The starting design was a 70-residue helical minibinder that lay against a DUF1854 domain-containing protein, mainly through its second and third helices.

Target sequence: MSQESLGYVCADDVRAARVEGSTTLRVEVRDQFCVLSASIKRAFPGSNPNEYFSVVDGSGKEVFLLHRLEGLDSASRQLFAESLDRRYFTPKILRIASLKQDGGMWLFEVETQRGPTHFYVRNWRESAHEIAHDKLLILSIDGQRYVIPKVSEIDARSQAYLDEVY

Starting binder sequence: SSEFEKKAKELLKRVEGFIEEVREDVKGFLKIYGFFIEKGMKKEAKELTEKQVEFFSKELREILREFLEN

In silico complex, binder last:
């Protein structure tokens, strides 16, 4: 029978290691158990991203809670941080290099924090959401999410491109 | 009337964006709050509740303020 309650685990007891050929982690809890294929999840990704993390096993079951990352040793903390970054990756658009219509869709070529990329948007009204003041979320046709953190602060050329889709 | 209708549609779209953003936080609240209650950690449960209420209230207040100012 599956357990209904989550266990709270002290960071001092946690050690993480990479799993060869996988993006998941092996997470050991000293004198208790090991999660062989773990992923890391934020309990409050919007409101409180740096407190309360759940460690999730290969079946998708949440196994235990960790309050903060700071108590982890540096190697484990880095692996947790990398796992969280991968899970919650949403490229930030730093500027729009070009915008044109192509086949009834908008083709965006953008610079992001991880380099240049491009994506298509089919219906701007359905794909663009103001998720907070001045913060714009854009959904590409392939389901990738992009964010402009502060629309009012992007460069004038990017702003002009953005005006074309409105 | 069409100017008000346009503003109303914009408010609804903004609220929909907010709901999409906070969906995971609501799930997190239920999970962590439930954990605290099961363990008898009422102080922690109260503090968590206050933090979440503050977050949601601040966001909703800003959304409505933008609607009223436009």
């Amino acid at each position: 029978m599956s357990q209904e309650s989550l266990g709270y685990v002290c960071a001092d007891d946690v050690r993480a290691a990479r799993v060869e050929g996988s993006t998941t982690l092996r997470v050991e809890v000293r004198d208790q158990f090991c999660v062989l294929s773990a992923s890391i999840k934020r309990a409050f990704p919007g409101s409180n991203p740096n407190e309360y993390f759940s460690v999730v096993d290969g079946s998708g079951k949440e196994v235990f809670l960790l309050h903060r990352l700071e108590g982890l040793d540096s190697a484990s903390r880095q692996l947790f941080a990398e796992s969280l970054d991968r899970r919650y990756f949403t490229p930030k658009i730093l500027r729009i290099a070009s915008l044109k219509q192509d086949g009834g869709m908008w083709l965006f070529e953008v610079e992001t924090q991880r380099g240049p990329t491009h994506f298509y948007v089919r219906n701007w009204r359905e794909s663009a959401h103001e998720i907070a003041h001045d913060k714009l979320l854009i959904l590409s046709i392939d389901g990738q999410r992009y964010v402009i953190p502060k629309v009012s602060e992007i460069d004038a050329r990017s702003q002009a491109y953005l005006d074309e889709v409105y | 009337s069409s100017e008000f209708e346009k503003k109303a549609k914009e408010l609804l779209k903004r609220v929909e964006g907010f709901i999409e953003e906070v969906r995971e936080d609501v799930k997190g609240f239920l999970k962590i709050y439930g954990f605290f209650i099961e363990k008898g950690m009422k102080k922690e449960a109260k503090e968590l509740t206050e933090k979440q209420v503050e977050f949601f209230s601040k966001e909703l207040r800003e959304i409505l303020r933008e609607f009223l100012e436009n």

All structures and binding effects described here were computed, not measured.

At the center, binder D25 hydrogen-bonded to the target loop at G46 and S47, with binder Q52 and F55 alongside. Binder I32 and L48 covered target F44, while binder F35 reached target L6, Y8 and L65. On the other flank, binder R14, E21 and E66 met the target stretch from E130 to H133. Each new design was made from the best so far, the incumbent, and compared with it.

## Design 1: R14L/F55S

Binder R14, in the first helix, rested on target E130 and A132, and binder F55, in the third, covered target G46 and S47. The R14L/F55S change sharply decreased predicted affinity. The variant could not be placed reliably, so its contacts were unknown. Losing either large side chain might have been responsible.

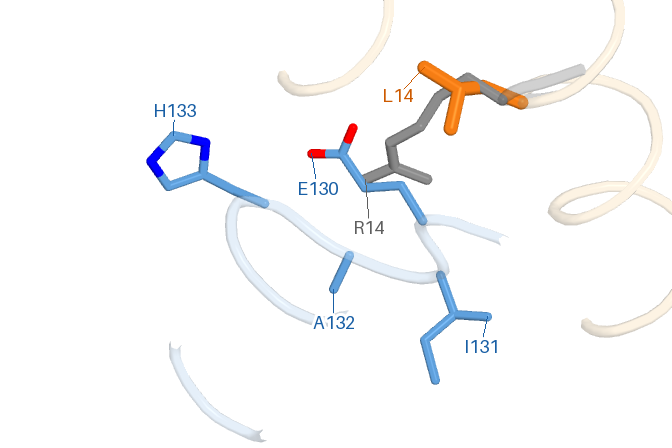
R14L, with the variant laid onto the earlier pose, showing the old side chain in gray, the new in orange, and target E130, I131, A132 and H133 in blue. Here and below, any dashes link polar atoms that lie close in one sampled model; a bond that most other predictions lack is treated as absent in the text.

## Design 2: F55E

This mutation replaced only the binder ring over target G46 and S47. With F55E, predicted binding weakened greatly, and no dependable pose emerged. An aromatic face can lie flat on a loop backbone, whereas a carboxylate is costly to take out of water, which probably made glutamate a poor substitute.

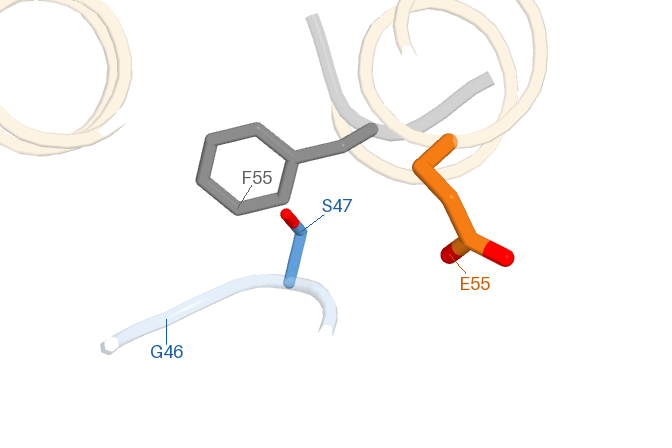
F55E beside target G46 and S47.

## Design 3: F35V

Binder F35, in the second helix, touched target L6, Y8 and L65. The F35V variant was predicted to bind about as strongly as the incumbent and was not kept. Valine reached only target Y8, suggesting that full coverage of this hydrophobic patch added little.

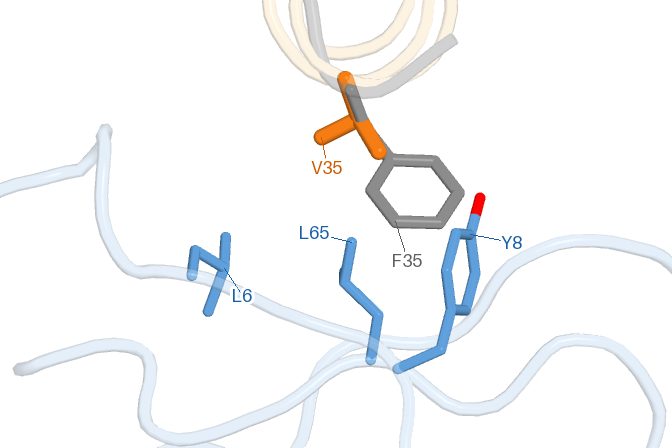
F35V with target L6, Y8 and L65.

## Design 4: I19P

Binder I19 sat in the loop before the second helix, without a consistent target contact. The effect of I19P on predicted binding was strongly favorable, and this design became the incumbent.

The pose shifted, bringing the proline against target H129, I131 and L137. Binder V22 gained target I131, binder L48 gained target Y52, and binder Q52 added a hydrogen bond to target N48. Meanwhile binder R14 left target E130 and A132, and binder I32 left target A43. Proline restricts the backbone, and it may have shaped the loop so that its compact ring fitted the target's strands.

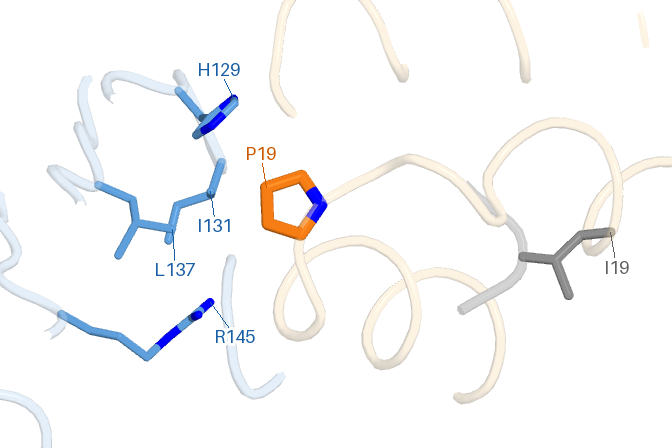
I19P, with the old binder laid onto the new pose, near target H129, I131, L137 and R145.

## Design 5: E21D/I32A

In the incumbent's second helix, E21 lay against target G46 and I131 and formed a salt bridge with target R145, while binder I32 touched target F44 and Y52. E21D/I32A severely weakened predicted binding, leaving no trustworthy pose. Aspartate may have fallen short of the arginine, and alanine may have left a gap over the aromatic rings, but the two effects could not be separated.

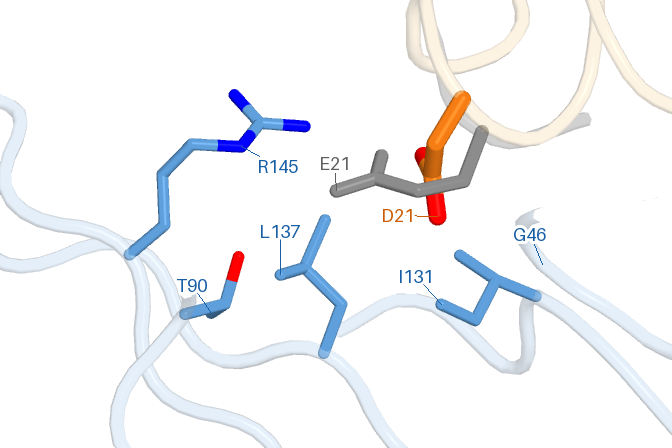
E21D, with the variant laid onto the earlier pose, among target G46, T90, I131, L137 and R145.

## Design 6: T49I

Binder T49, in the third helix, made no lasting contact with the target. The T49I change did not appreciably alter predicted affinity and was set aside. Isoleucine also stayed out of the interface, which probably explained the indifference.

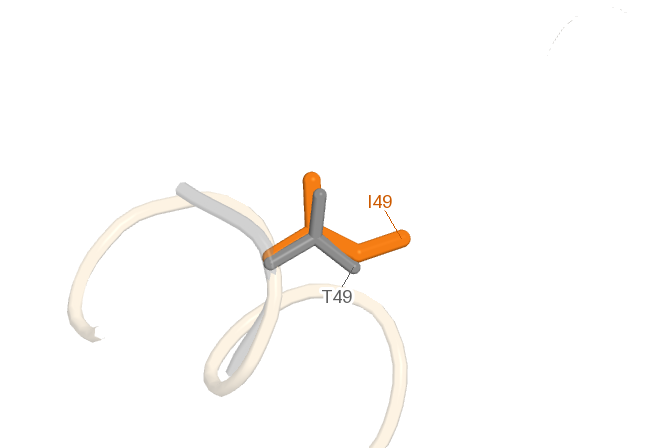
T49I, with no target residue close enough to draw.

## Design 7: S57E

Binder S57, in the loop after the third helix, sat against target E130 and A132. With S57E, modelled binding fell steeply. The glutamate only grazed target E130, binder P19 lost target I131 and L137, and binder F55 lost target S47, although packing was gained at target Y8 and F44. A longer, acidic side chain beside a target glutamate probably unsettled this flank through bulk, repulsion or both.

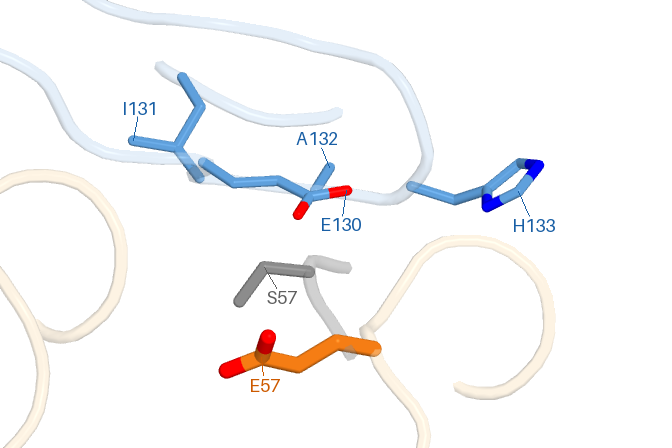
S57E beside target E130, I131, A132 and H133.

## Design 8: I32V/Q52L

Binder I32 touched target F44 and Y52, while binder Q52 leaned on target F44 and hydrogen-bonded to target S47 and N48. The I32V/Q52L variant was predicted to bind far less strongly than the incumbent. Valine kept both partners and added target L65. Leucine stayed on target F44 but could form neither hydrogen bond, making Q52L the likelier cause, though it was not tried alone.

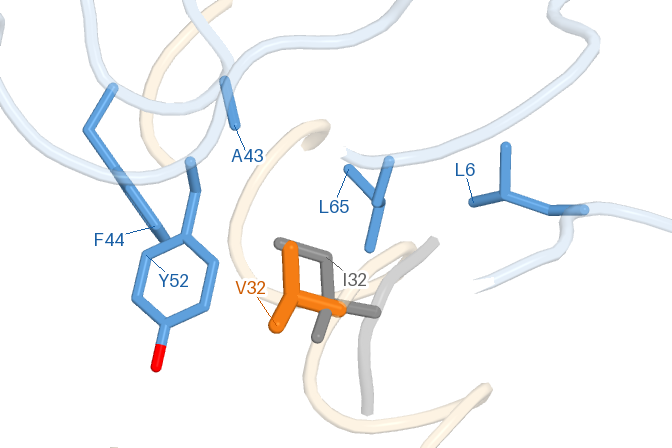
I32V among target L6, A43, F44, Y52 and L65.

## Design 9: D25S

Binder D25 nestled against target F44, G46 and S47, hydrogen-bonding to the backbone of the last two and to the serine side chain. The computed effect of D25S on binding was highly detrimental, and the complex had no reliable pose. A carboxylate can accept several hydrogen bonds at once, and a short hydroxyl presumably could not hold the loop in the same way.

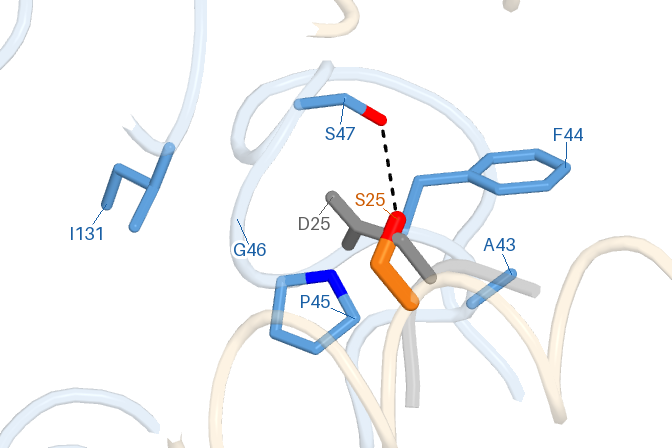
D25S with target A43, F44, P45, G46, S47 and I131.

## Design 10: E54L

Binder E54, in the third helix, just brushed target H133. E54L left predicted binding essentially unchanged and was not carried forward. Leucine made the same glancing contact, apparently too marginal for charge or hydrophobicity to matter.

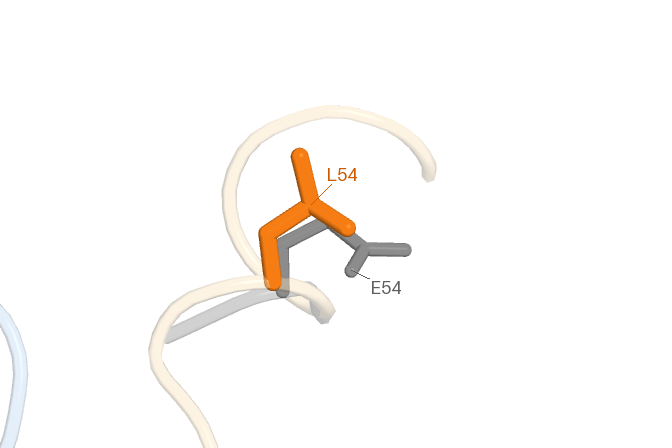
E54L, with no target residue within drawing range.

## Design 11: P19Y/L48V

Binder P19 fitted against target H129, I131 and L137, and binder L48 touched target Y52. The P19Y/L48V change greatly decreased expected affinity. Valine kept its partner, but tyrosine found no stable contact. The pose shifted and resembled the start: binder R14 returned to target E130 and A132, while the salt bridge to target R145 and the hydrogen bond from binder Q52 to target N48 disappeared. That reversal implicated the loss of proline, without excluding a cost from L48V.

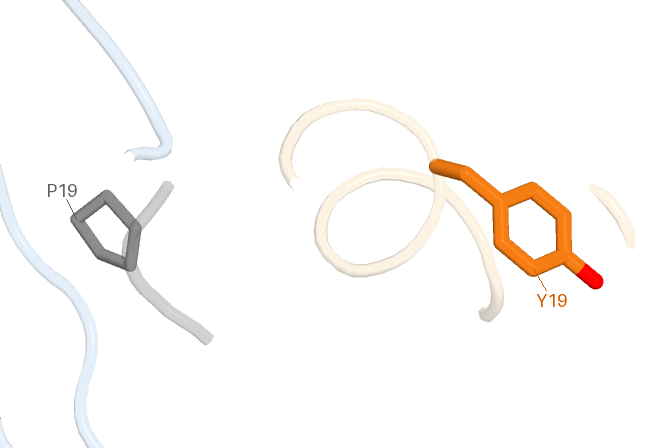
P19Y, with the old binder laid onto the new pose and no target residue near enough to show.

## Design 12: P19D/E44Q

Binder P19, on the target's strands, was replaced together with binder E44, which lay outside the interface in the third helix. With P19D/E44Q, predicted binding weakened greatly. Aspartate gave up the proline's packing and paired with target R145, while binder E21 lost both that salt bridge and target I131. The new ion pair thus seemed merely to replace an existing one, at the expense of nonpolar contact. Binder Q44 remained clear of the target.

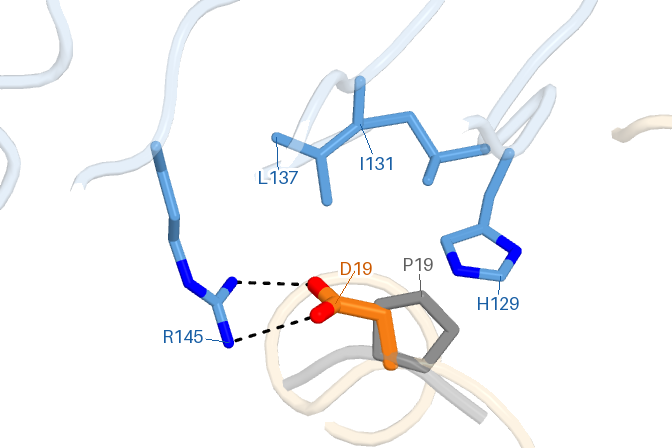
P19D near target H129, I131, L137 and R145.

## Design 13: R65K

Binder R65, in the fourth helix, had no regular partner on the target. The R65K variant was predicted to bind about as well as the incumbent, which stayed in place. Lysine kept the charge and likewise found no partner. Binder F35 picked up target Y8, without evident benefit.

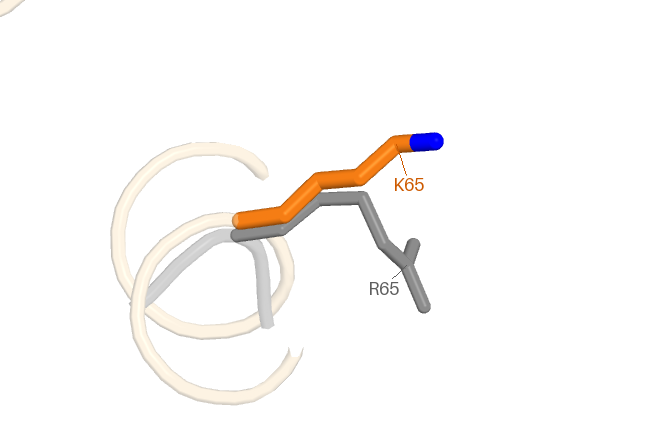
R65K, with no target residue close enough to appear.

## Design 14: K31V/E54L

Binder K31, in the second helix, formed a salt bridge with target E62, and binder E54 skimmed target H133. The modelled effect of K31V/E54L was roughly neutral, and neither mutation was kept. Valine only grazed target L6 and E62, leucine remained marginal, and binder K51 lost its salt bridge to target E51. Both ion pairs appeared dispensable, perhaps because water competed well for those charges.

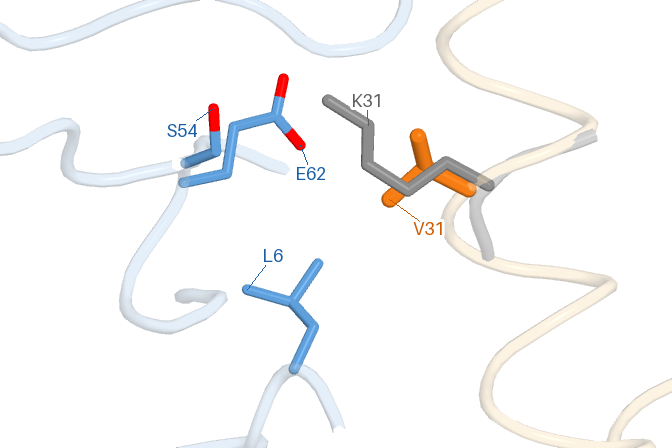
K31V with target L6, S54 and E62.

## Design 15: G28Y/S57R

Binder G28, in the second helix, scarcely reached target A43 and F44, while binder S57 rested on target E130 and A132. G28Y/S57R weakened predicted binding by a wide margin. Tyrosine packed against target A43, F44 and E62 and hydrogen-bonded to the last, but the pose shifted. Arginine had no stable partner, and binder P19 and E21 both came off target I131. Either larger side chain could have pried the binder from the strands. Since glutamate at binder position 57 had also fared badly, size may have mattered there more than charge.

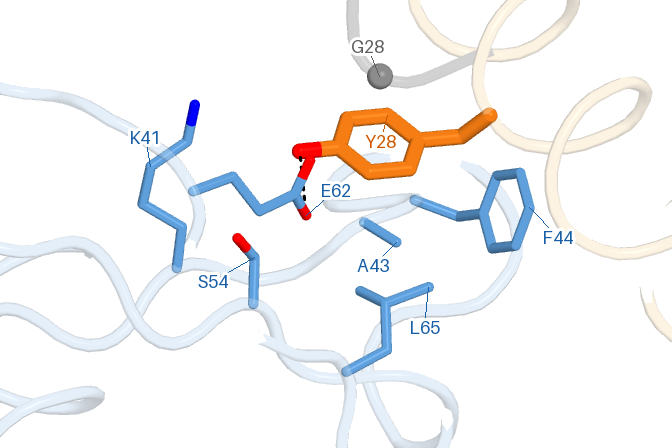
G28Y among target K41, A43, F44, S54, E62 and L65.

## Design 16: V22L/E24K

Early in the binder's second helix, V22 touched target I131 and E24 touched target P45. The V22L/E24K change decreased computed affinity steeply. Both new side chains kept those partners, and binder S57 and K58 gained contacts at target I131 and E130. However, binder P19 lost target I131 and L137, and binder D25 no longer packed against target G46. The larger leucine may have acted as a wedge, although the charge reversal could also have contributed.

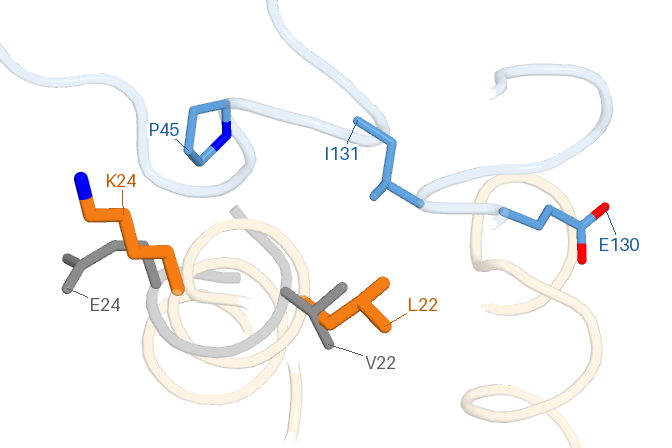
V22L and E24K with target P45, E130 and I131.

## Design 17: Y33L/T49I

Neither binder Y33, in the second helix, nor binder T49, in the third, consistently touched the target. With Y33L/T49I, predicted binding improved, and both mutations were kept.

The new side chains also stayed off the target. Elsewhere, binder E21, F35 and F36 gained target L137, Y8 and Y52 respectively, and the salt bridge to target E51 was lost. T49I alone had been neutral, pointing to Y33L, by itself or in combination. Direct contacts did not explain the gain, but repacking between the binder's helices was plausible.

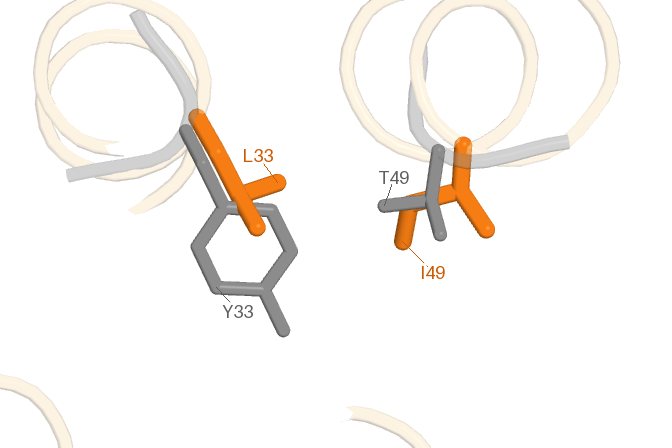
Y33L and T49I, with no target residue near enough to draw.

## The final design and what the target favored

The best design carried I19P/Y33L/T49I. It had a confidently modelled interface and was predicted to bind far better than the start.

Final binder sequence: SSEFEKKAKELLKRVEGFPEEVREDVKGFLKILGFFIEKGMKKEAKELIEKQVEFFSKELREILREFLEN

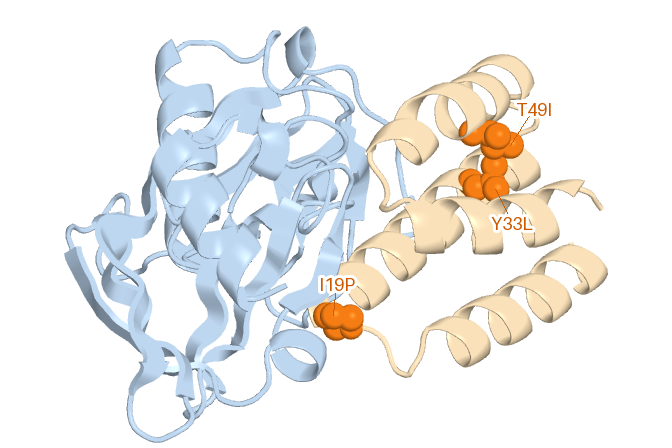
The whole final complex, with the target pale blue, the binder pale orange, and the side chains changed by I19P/Y33L/T49I as orange spheres.

The predictions favored a binder that held the target loop from F44 to N48 with hydrogen bonds surrounded by nonpolar packing. On the binder, that meant aspartate at 25, phenylalanine at 55 and probably glutamine at 52, with hydrophobic I32 and L48 over target F44 and Y52. Against the target's strands, they favored proline at binder position 19 and a small serine at 57. Binder V22 on target I131 and binder E21 reaching target R145 also seemed to suit, though both were changed only in pairs.

Designs that stripped the central hydrogen bonds, put charge at binder position 55, replaced the proline or added bulk beside the strands all had much weaker predicted binding, even when they gained other contacts. Binder positions 31, 35, 54 and 65 tolerated the substitutions tried, and the aliphatic pair at 33 and 49 was favored without touching the target.